# Fitting a minibinder to a helix-and-loop surface of a putative kinase

A protein surface that mixes hydrocarbon, charge and exposed backbone poses a difficult problem of recognition, because covering one group can deprive its neighbour of water. The site in this study, on a putative kinase from Bacillales, was such a surface: helices bearing both nonpolar and charged side chains flanked a glycine-containing loop.

Target sequence: MSKLIMLVGLPGAGKSTFAKELAIKETAVILSSDALKEELFPGGYDEKIDPIVFNELYTRAFNNITKGISVILDATNVASGTRVAALKRYSNCEKICYYISTPIEVCRKRNSLRDKPVSDTAIMRMHNSLEIPTVSEGFHKVCIV

The starting binder had 63 residues and approached the site with three helices and a loop.

Starting sequence: DSEYLRLQRLWSEGEAKKVAAAAQARKKELEGESGRKVSKEDFKKLNVEAYEAMKKEKREAAQ

Predicted structure:
Amino acid sequence: MSKLIMLVGLPGAGKSTFAKELAIKETAVILSSDALKEELFPGGYDEKIDPIVFNELYTRAFNNITKGISVILDATNVASGTRVAALKRYSNCEKICYYISTPIEVCRKRNSLRDKPVSDTAIMRMHNSLEIPTVSEGFHKVCIV
Amino acid sequence: DSEYLRLQRLWSEGEAKKVAAAAQARKKELEGESGRKVSKEDFKKLNVEAYEAMKKEKREAAQ
């Protein structure tokens, strides 16, 4: 049975490194929101267009899942309502969450050293909006890492 | 966010590419008219405008 694996974590938490290791173990395709933004809107991405970016991300995940291919959704995924809505798009797959709980100050430091850092204002906004994922949202399993 | 969920239901695969293509076409049009490169910030605005136009068209078609 294919797996839909959703990562949850702030910028700088280590999601992309974790995703790469997990993809090998699970024989899964990584679908990254940051990679998709660059693919679709090189030099022209603005957060106001997130709904259409994330719809494309979720549609690609659906197409993989229906082919029996496991998927890792590599995005911050901080809001419970958004996670619940995304999970409802999928059936006949195991739904797994990995919450990458790296402390905010570590995330801020690591983010500041990235090639394309997220603004400190944006990290703090995401931190304040972060809702810890639970199985009641529709996951079969939630792992804290 | 109920607006996010509603918009997801209106869109199908490939809509993001259509928005991106419209913004690129508009960028090329403006650069041809002015002879100047569109700035990064102005290009972001063109993508937002193309998205808003597509969103409006989808709402009107669904009525």

All structures and effects on binding were computed, and none was measured at the bench. Each mutant was compared with its parent, the best design up to that point, and its substitutions were carried forward only if it ranked higher.

## The second helix and the contacts on either side

The first mutant had aspartate in place of Val19, a residue of the binder's second helix that lay against target Phe41 and Ile52. The result was a large predicted loss, and the binder could not be placed reliably on the target. A carboxylate between two nonpolar side chains would probably shed water without finding a polar partner in return.

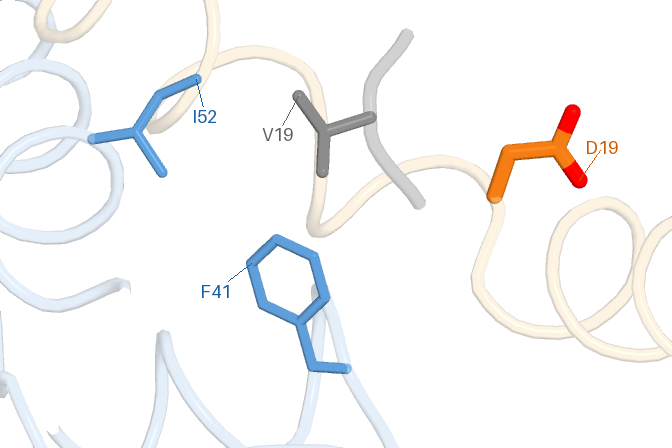
Aspartate (orange) in place of Val19 (gray), laid onto the parent's pose beside target Phe41 and Ile52 (blue). Dashes in these pictures mark polar contacts in a single prediction; only those that persist from model to model count as bonds in the text.

Phenylalanine in place of Leu7 was combined with glutamine in place of Phe43. Leu7, in the first helix, had no consistent partner, while Phe43, in the third, covered target Gly43 and Gly44. The pair was predicted to weaken binding. Phe7 found no lasting contact, and Gln43 only grazed Gly44. Binder Trp11 and Tyr51 also lost target Pro51, and binder Ala16 lost target Leu40. Glycines leave backbone open to a flat ring, so removing Phe43 was a plausible cause, although neither substitution was tested alone.

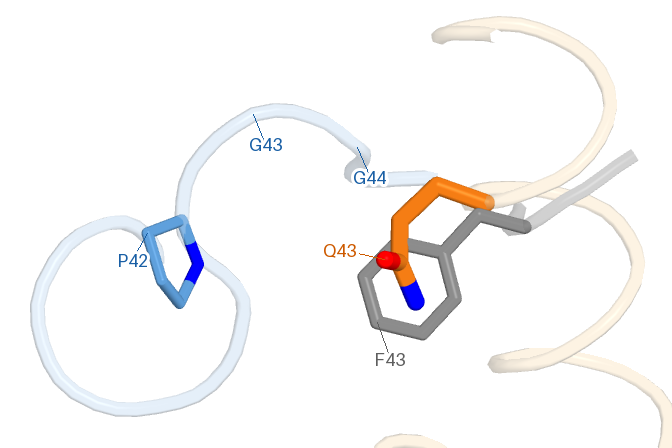
Glutamine in place of Phe43, with target Pro42, Gly43 and Gly44.

The next mutant carried tryptophan in place of Glu13 and valine in place of Asn47. From the binder's loop, Glu13 had touched target Thr59 and hydrogen-bonded to Asn63, close to the like charge of Glu56. Asn47, in the third helix, had met target Phe41 and Gly44 and hydrogen-bonded to the glycine's backbone. Binding was predicted to weaken greatly, and no dependable complex emerged. Valine's side chain cannot form that hydrogen bond, but the bulky tryptophan may also have contributed.

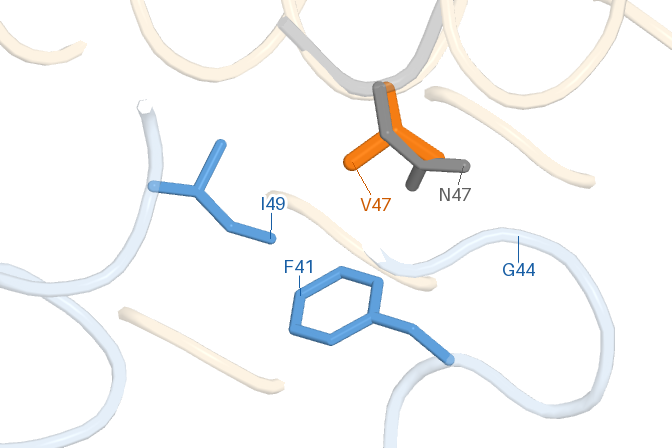
Valine in place of Asn47, with target Phe41, Gly44 and Ile49.

Glutamine in place of the same Glu13 accompanied leucine in place of Ala16, whose methyl group sat among target Leu40, Phe41 and Ile52. A large predicted loss followed, leaving the binding geometry uncertain. Since glutamine keeps roughly the shape of glutamate, crowding by leucine seemed the likelier explanation, though the two effects could not be separated.

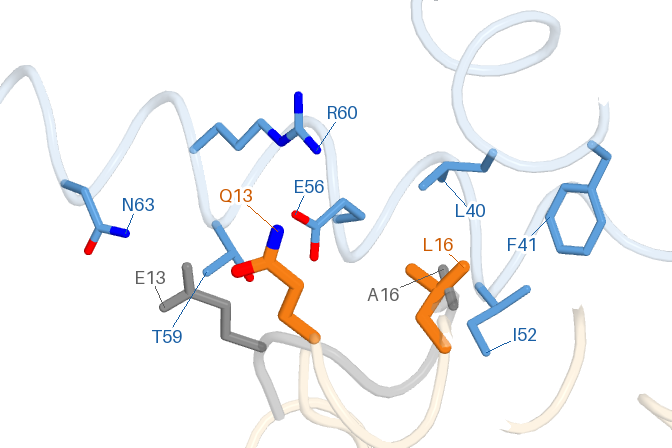
Leucine in place of Ala16 and glutamine in place of Glu13, with target Leu40, Phe41, Ile52, Glu56, Thr59, Arg60 and Asn63.

Aspartate in place of Glu15 shortened a side chain of the second helix that had rested on target Ile52. This substitution was predicted to strengthen binding, and the mutant became the parent. Asp15 scarcely reached Ile52, binder Trp11 lost target Pro51, and binder Glu13 lost its hydrogen bond to target Asn63. Drawing a charge back from a nonpolar surface may have helped, but the contacts themselves did not explain the gain.

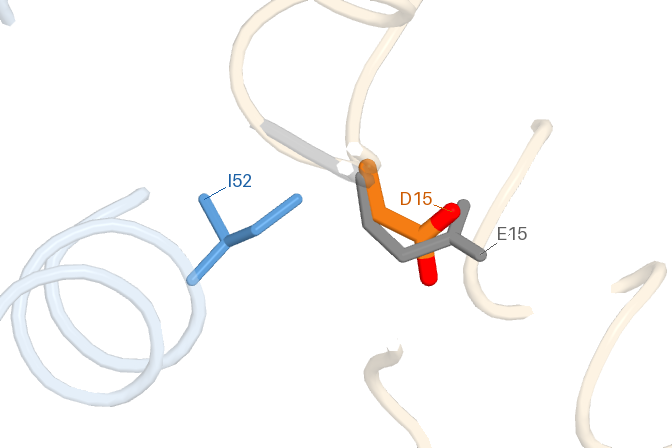
Aspartate in place of Glu15, with target Ile52.

Isoleucine in place of Val19 added one carbon to a residue that, in this parent, touched only target Phe41. Predicted binding was essentially unchanged, so valine stayed. Ile19 reached both Phe41 and Ile52, which suggested that the position tolerated a slightly larger branched hydrocarbon without profiting from it.

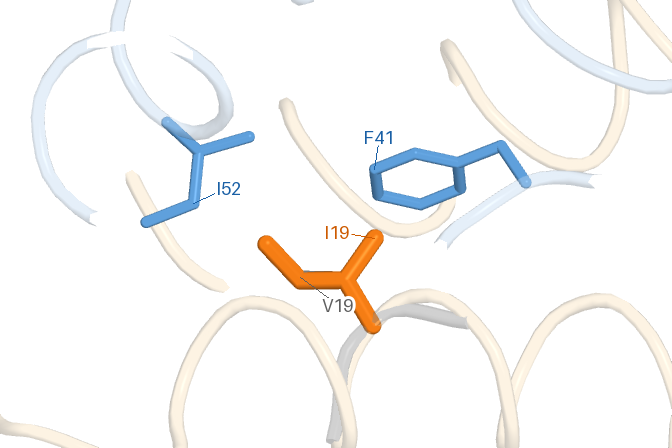
Isoleucine in place of Val19, with target Phe41 and Ile52.

## The third helix and the target's loop

Leucine in place of Asp15 was paired with arginine in place of Val48. Asp15 had brushed target Ile52, and Val48, in the third helix, had lain against target Asp46 and Lys48. The predicted loss was large. Leu15 made no stable contact, whereas Arg48 kept both neighbours and formed a salt bridge with Asp46. That ion pair may not have repaid the cost of confining a charge near Lys48, or the damage may have come from position 15.

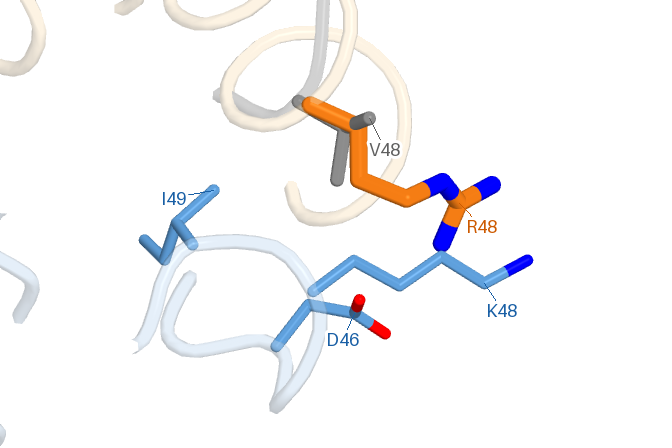
Arginine in place of Val48, with target Asp46, Lys48 and Ile49.

Another mutant had methionine in place of Leu7, which now touched target Pro51, and isoleucine in place of Lys44, which touched target Gly44. It was about neutral for predicted binding and was not kept. Met7 had no steady partner, while Ile44 reached target Asp46 as well as Gly44. Binder Val48 gained target Ile49, and binder Tyr51 gained target Lys48. These changes were perhaps minor, or offset one another.

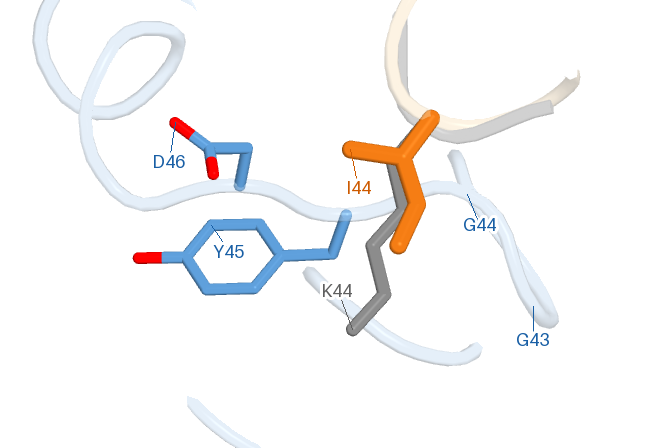
Isoleucine in place of Lys44, with target Gly43, Gly44, Tyr45 and Asp46.

Tyrosine in place of Phe43 and arginine in place of Tyr51 altered two rings of the third helix. The first had covered the target's glycine pair, and the second had spanned target Ile49, Pro51 and Ile52. Together they were predicted to weaken binding severely, with no trustworthy placement of the binder. A charge facing three nonpolar residues was the more obvious liability, but the added hydroxyl at position 43 could not be cleared of blame.

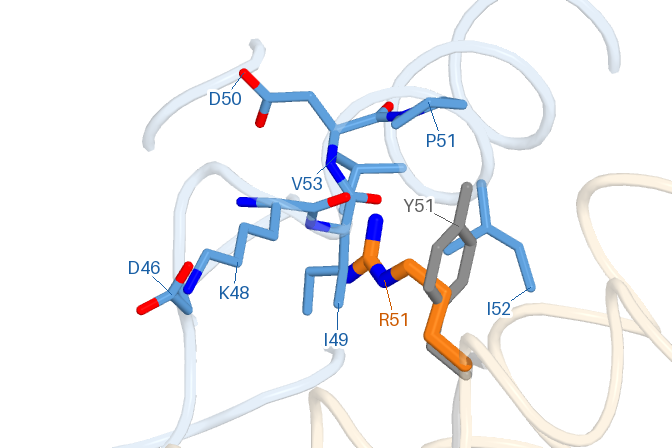
Arginine in place of Tyr51, laid onto the parent's pose with target Asp46, Lys48, Ile49, Asp50, Pro51, Ile52 and Val53.

Threonine in place of Tyr51 changed only the residue lying across target Ile49, Pro51 and Ile52. It produced a large predicted loss and no well-defined complex. Because threonine is uncharged, the result pointed to the tyrosine itself, whose broad ring probably covered a patch that a short side chain could not.

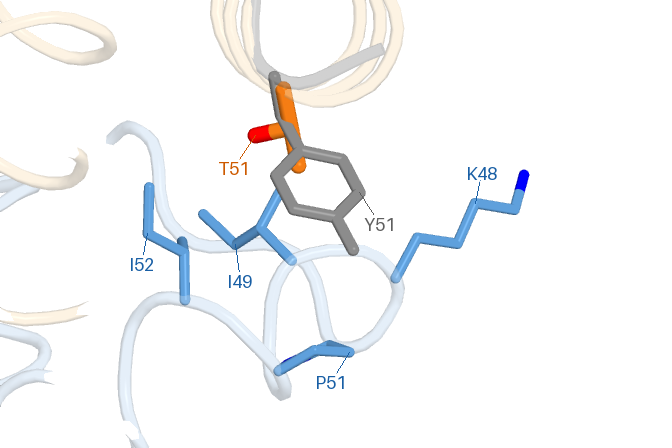
Threonine in place of Tyr51, laid onto the parent's pose with target Lys48, Ile49, Pro51 and Ile52.

## Contacts along the first and second helices

Methionine in place of Leu5 changed the first helix where it met target Ala85. Predicted binding held level, and the parent was retained. Met5 made the same contact, so either nonpolar side chain appeared adequate against the alanine's methyl group.

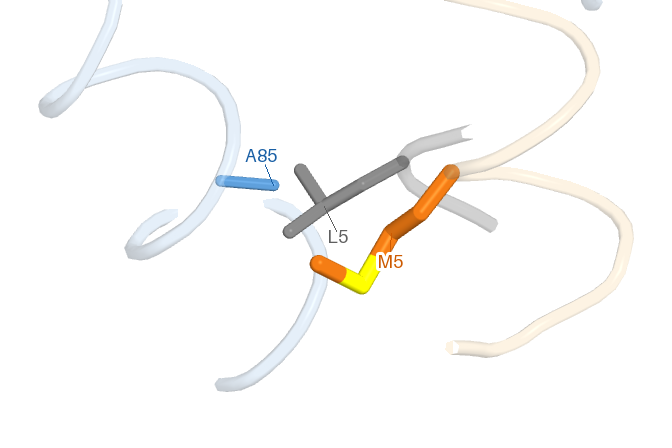
Methionine in place of Leu5, with target Ala85.

Aspartate in place of Leu7 came with phenylalanine in place of Ala20. The old residues had touched target Pro51 and Phe41, respectively. The outcome was a predicted gain, and both substitutions passed into the new parent. Asp7 still met Pro51, while Phe20 extended over target Phe41 and Pro42. Binder Ala16 regained contact with Phe41, and binder Lys17 was no longer close to the like charge of target Arg60, although binder Asn47 lost its hydrogen bond to target Gly44. The wider nonpolar contact was a likely source of the gain, but Asp7 may have shared in it.

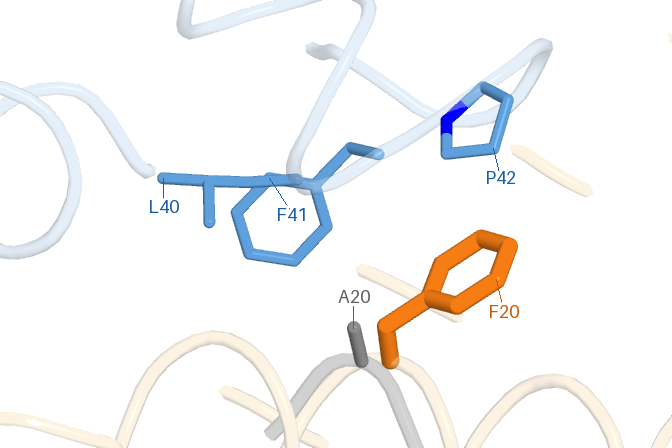
Phenylalanine in place of Ala20, with target Leu40, Phe41 and Pro42.

Serine in place of Ala16 was joined by alanine in place of Val19. Ala16 had nestled among target Leu40, Phe41 and Ile52, and Val19 had leaned on Phe41. Binding was predicted to weaken sharply, and the model gave no reliable arrangement of the two proteins. A hydroxyl in nonpolar surroundings, a gap left by the smaller residue, or both could have been responsible.

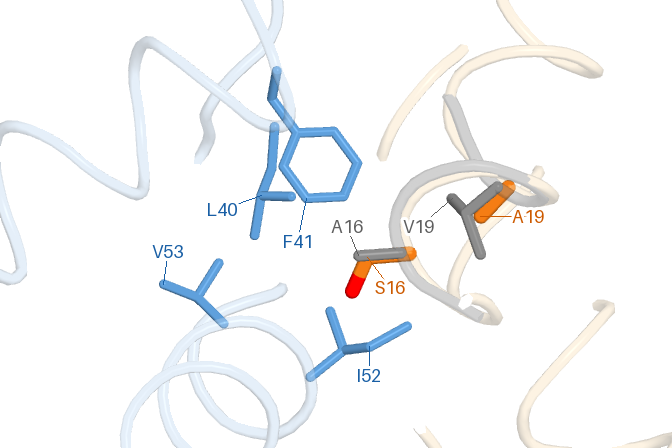
Serine in place of Ala16 and alanine in place of Val19, laid onto the parent's pose with target Leu40, Phe41, Ile52 and Val53.

## Around target Ile49 and Phe41

Glutamate in place of Val48 altered a residue that now contacted target Asp46, Lys48 and Ile49. This brought a large predicted loss, with no credible bound structure. Although Lys48 offered an opposite charge, repulsion from Asp46 and the loss of compact packing against the loop probably counted for more.

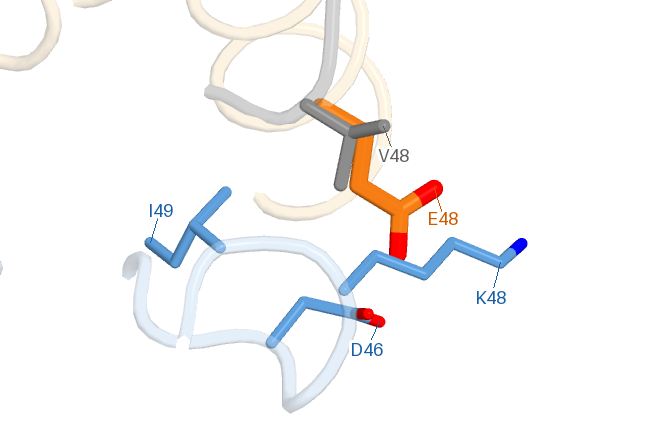
Glutamate in place of Val48, laid onto the parent's pose with target Asp46, Lys48 and Ile49.

Tryptophan in place of Glu13, which touched target Thr59, was combined with methionine in place of Val48, which touched those same three loop residues. The mutant was predicted to bind more weakly. Trp13 stayed on Thr59, and Met48 kept target Asp46 and Lys48 but lost Ile49. A long, flexible chain may have fitted less well than valine, although tryptophan remained a possible cause.

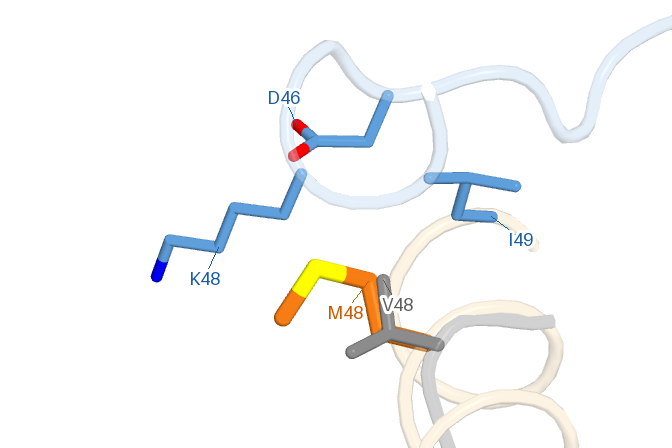
Methionine in place of Val48, with target Asp46, Lys48 and Ile49.

Methionine in place of Phe20 exchanged the ring over target Phe41 and Pro42 for a flexible thioether. The result was a predicted loss. Met20 kept both partners, but binder Asp7 and Gln8 left target Pro51, and Gln8 also left Asn55. Binder Glu13 came near the like charge of target Glu56, while binder Asp15 and Lys17 picked up target Ile52 and Leu40, respectively. This single substitution supported a role for the ring, which probably matched phenylalanine and proline better than a chain did.

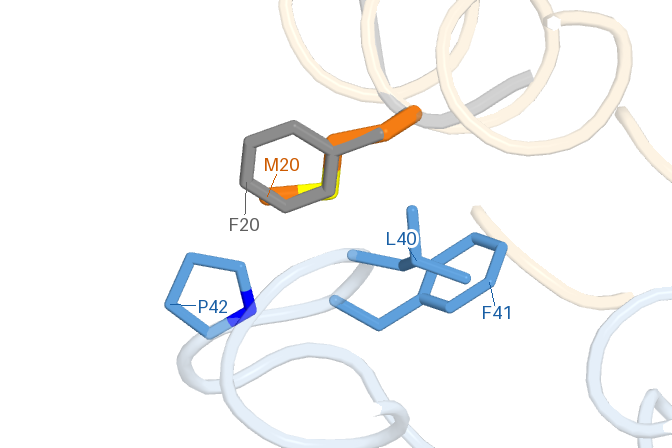
Methionine in place of Phe20, with target Leu40, Phe41 and Pro42.

Tryptophan in place of Val19 put an indole where valine had met target Phe41. It was predicted to weaken binding greatly, and no convincing complex was obtained. The indole was probably too large. Taken with the aspartate and isoleucine mutants, this suggested a nonpolar space of limited volume.

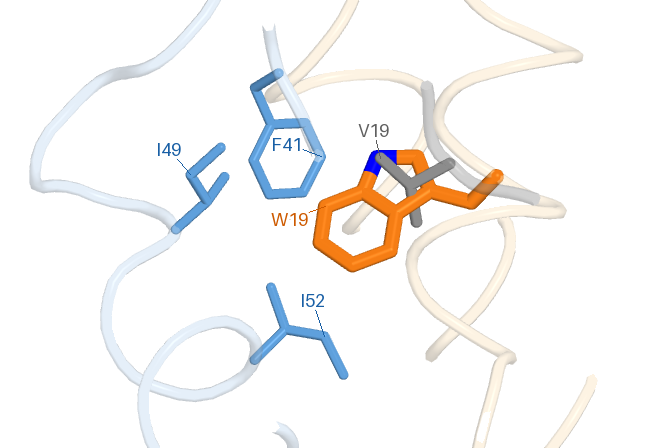
Tryptophan in place of Val19, with target Phe41, Ile49 and Ile52.

## The interface as a whole

The best design carried aspartate in place of Leu7, aspartate in place of Glu15 and phenylalanine in place of Ala20. It showed a large predicted gain over the start, and its interface was modelled with confidence.

Final sequence: DSEYLRDQRLWSEGDAKKVFAAAQARKKELEGESGRKVSKEDFKKLNVEAYEAMKKEKREAAQ

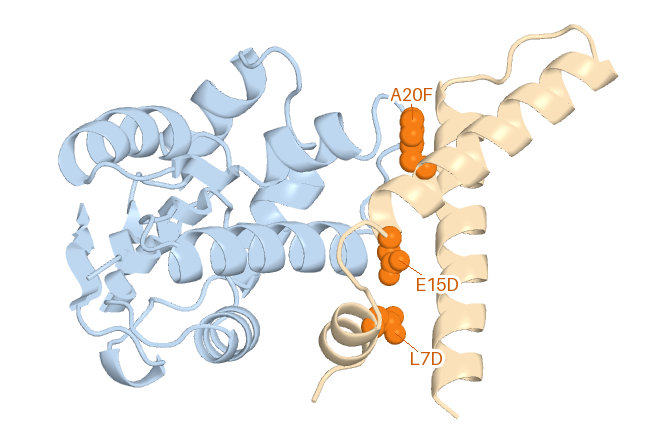
The final complex, with the target pale blue, the binder pale orange and the side chains that differ from the start as orange spheres.

The predictions favored nonpolar side chains of well-matched size around target Phe41 and Ile52. On the binder's second helix, this meant an aromatic ring at position 20, valine or isoleucine at 19, and probably alanine at 16, which was changed only in double mutants. Aspartate was preferred to glutamate at 15. On the third helix, the predictions favored tyrosine at 51 across target Ile49, Pro51 and Ile52, and a compact, uncharged valine at 48. The evidence for keeping binder Phe43 and Asn47 at the target's glycines was less direct, while binder positions 5, 7 and 44 appeared more permissive.

The changes to avoid were acidic side chains at binder positions 19 and 48, great bulk at 19, and removal of the rings at 20 and 51. In these models, an added contact or even a salt bridge did not ensure a gain, and preserving the nonpolar fit was the better guide.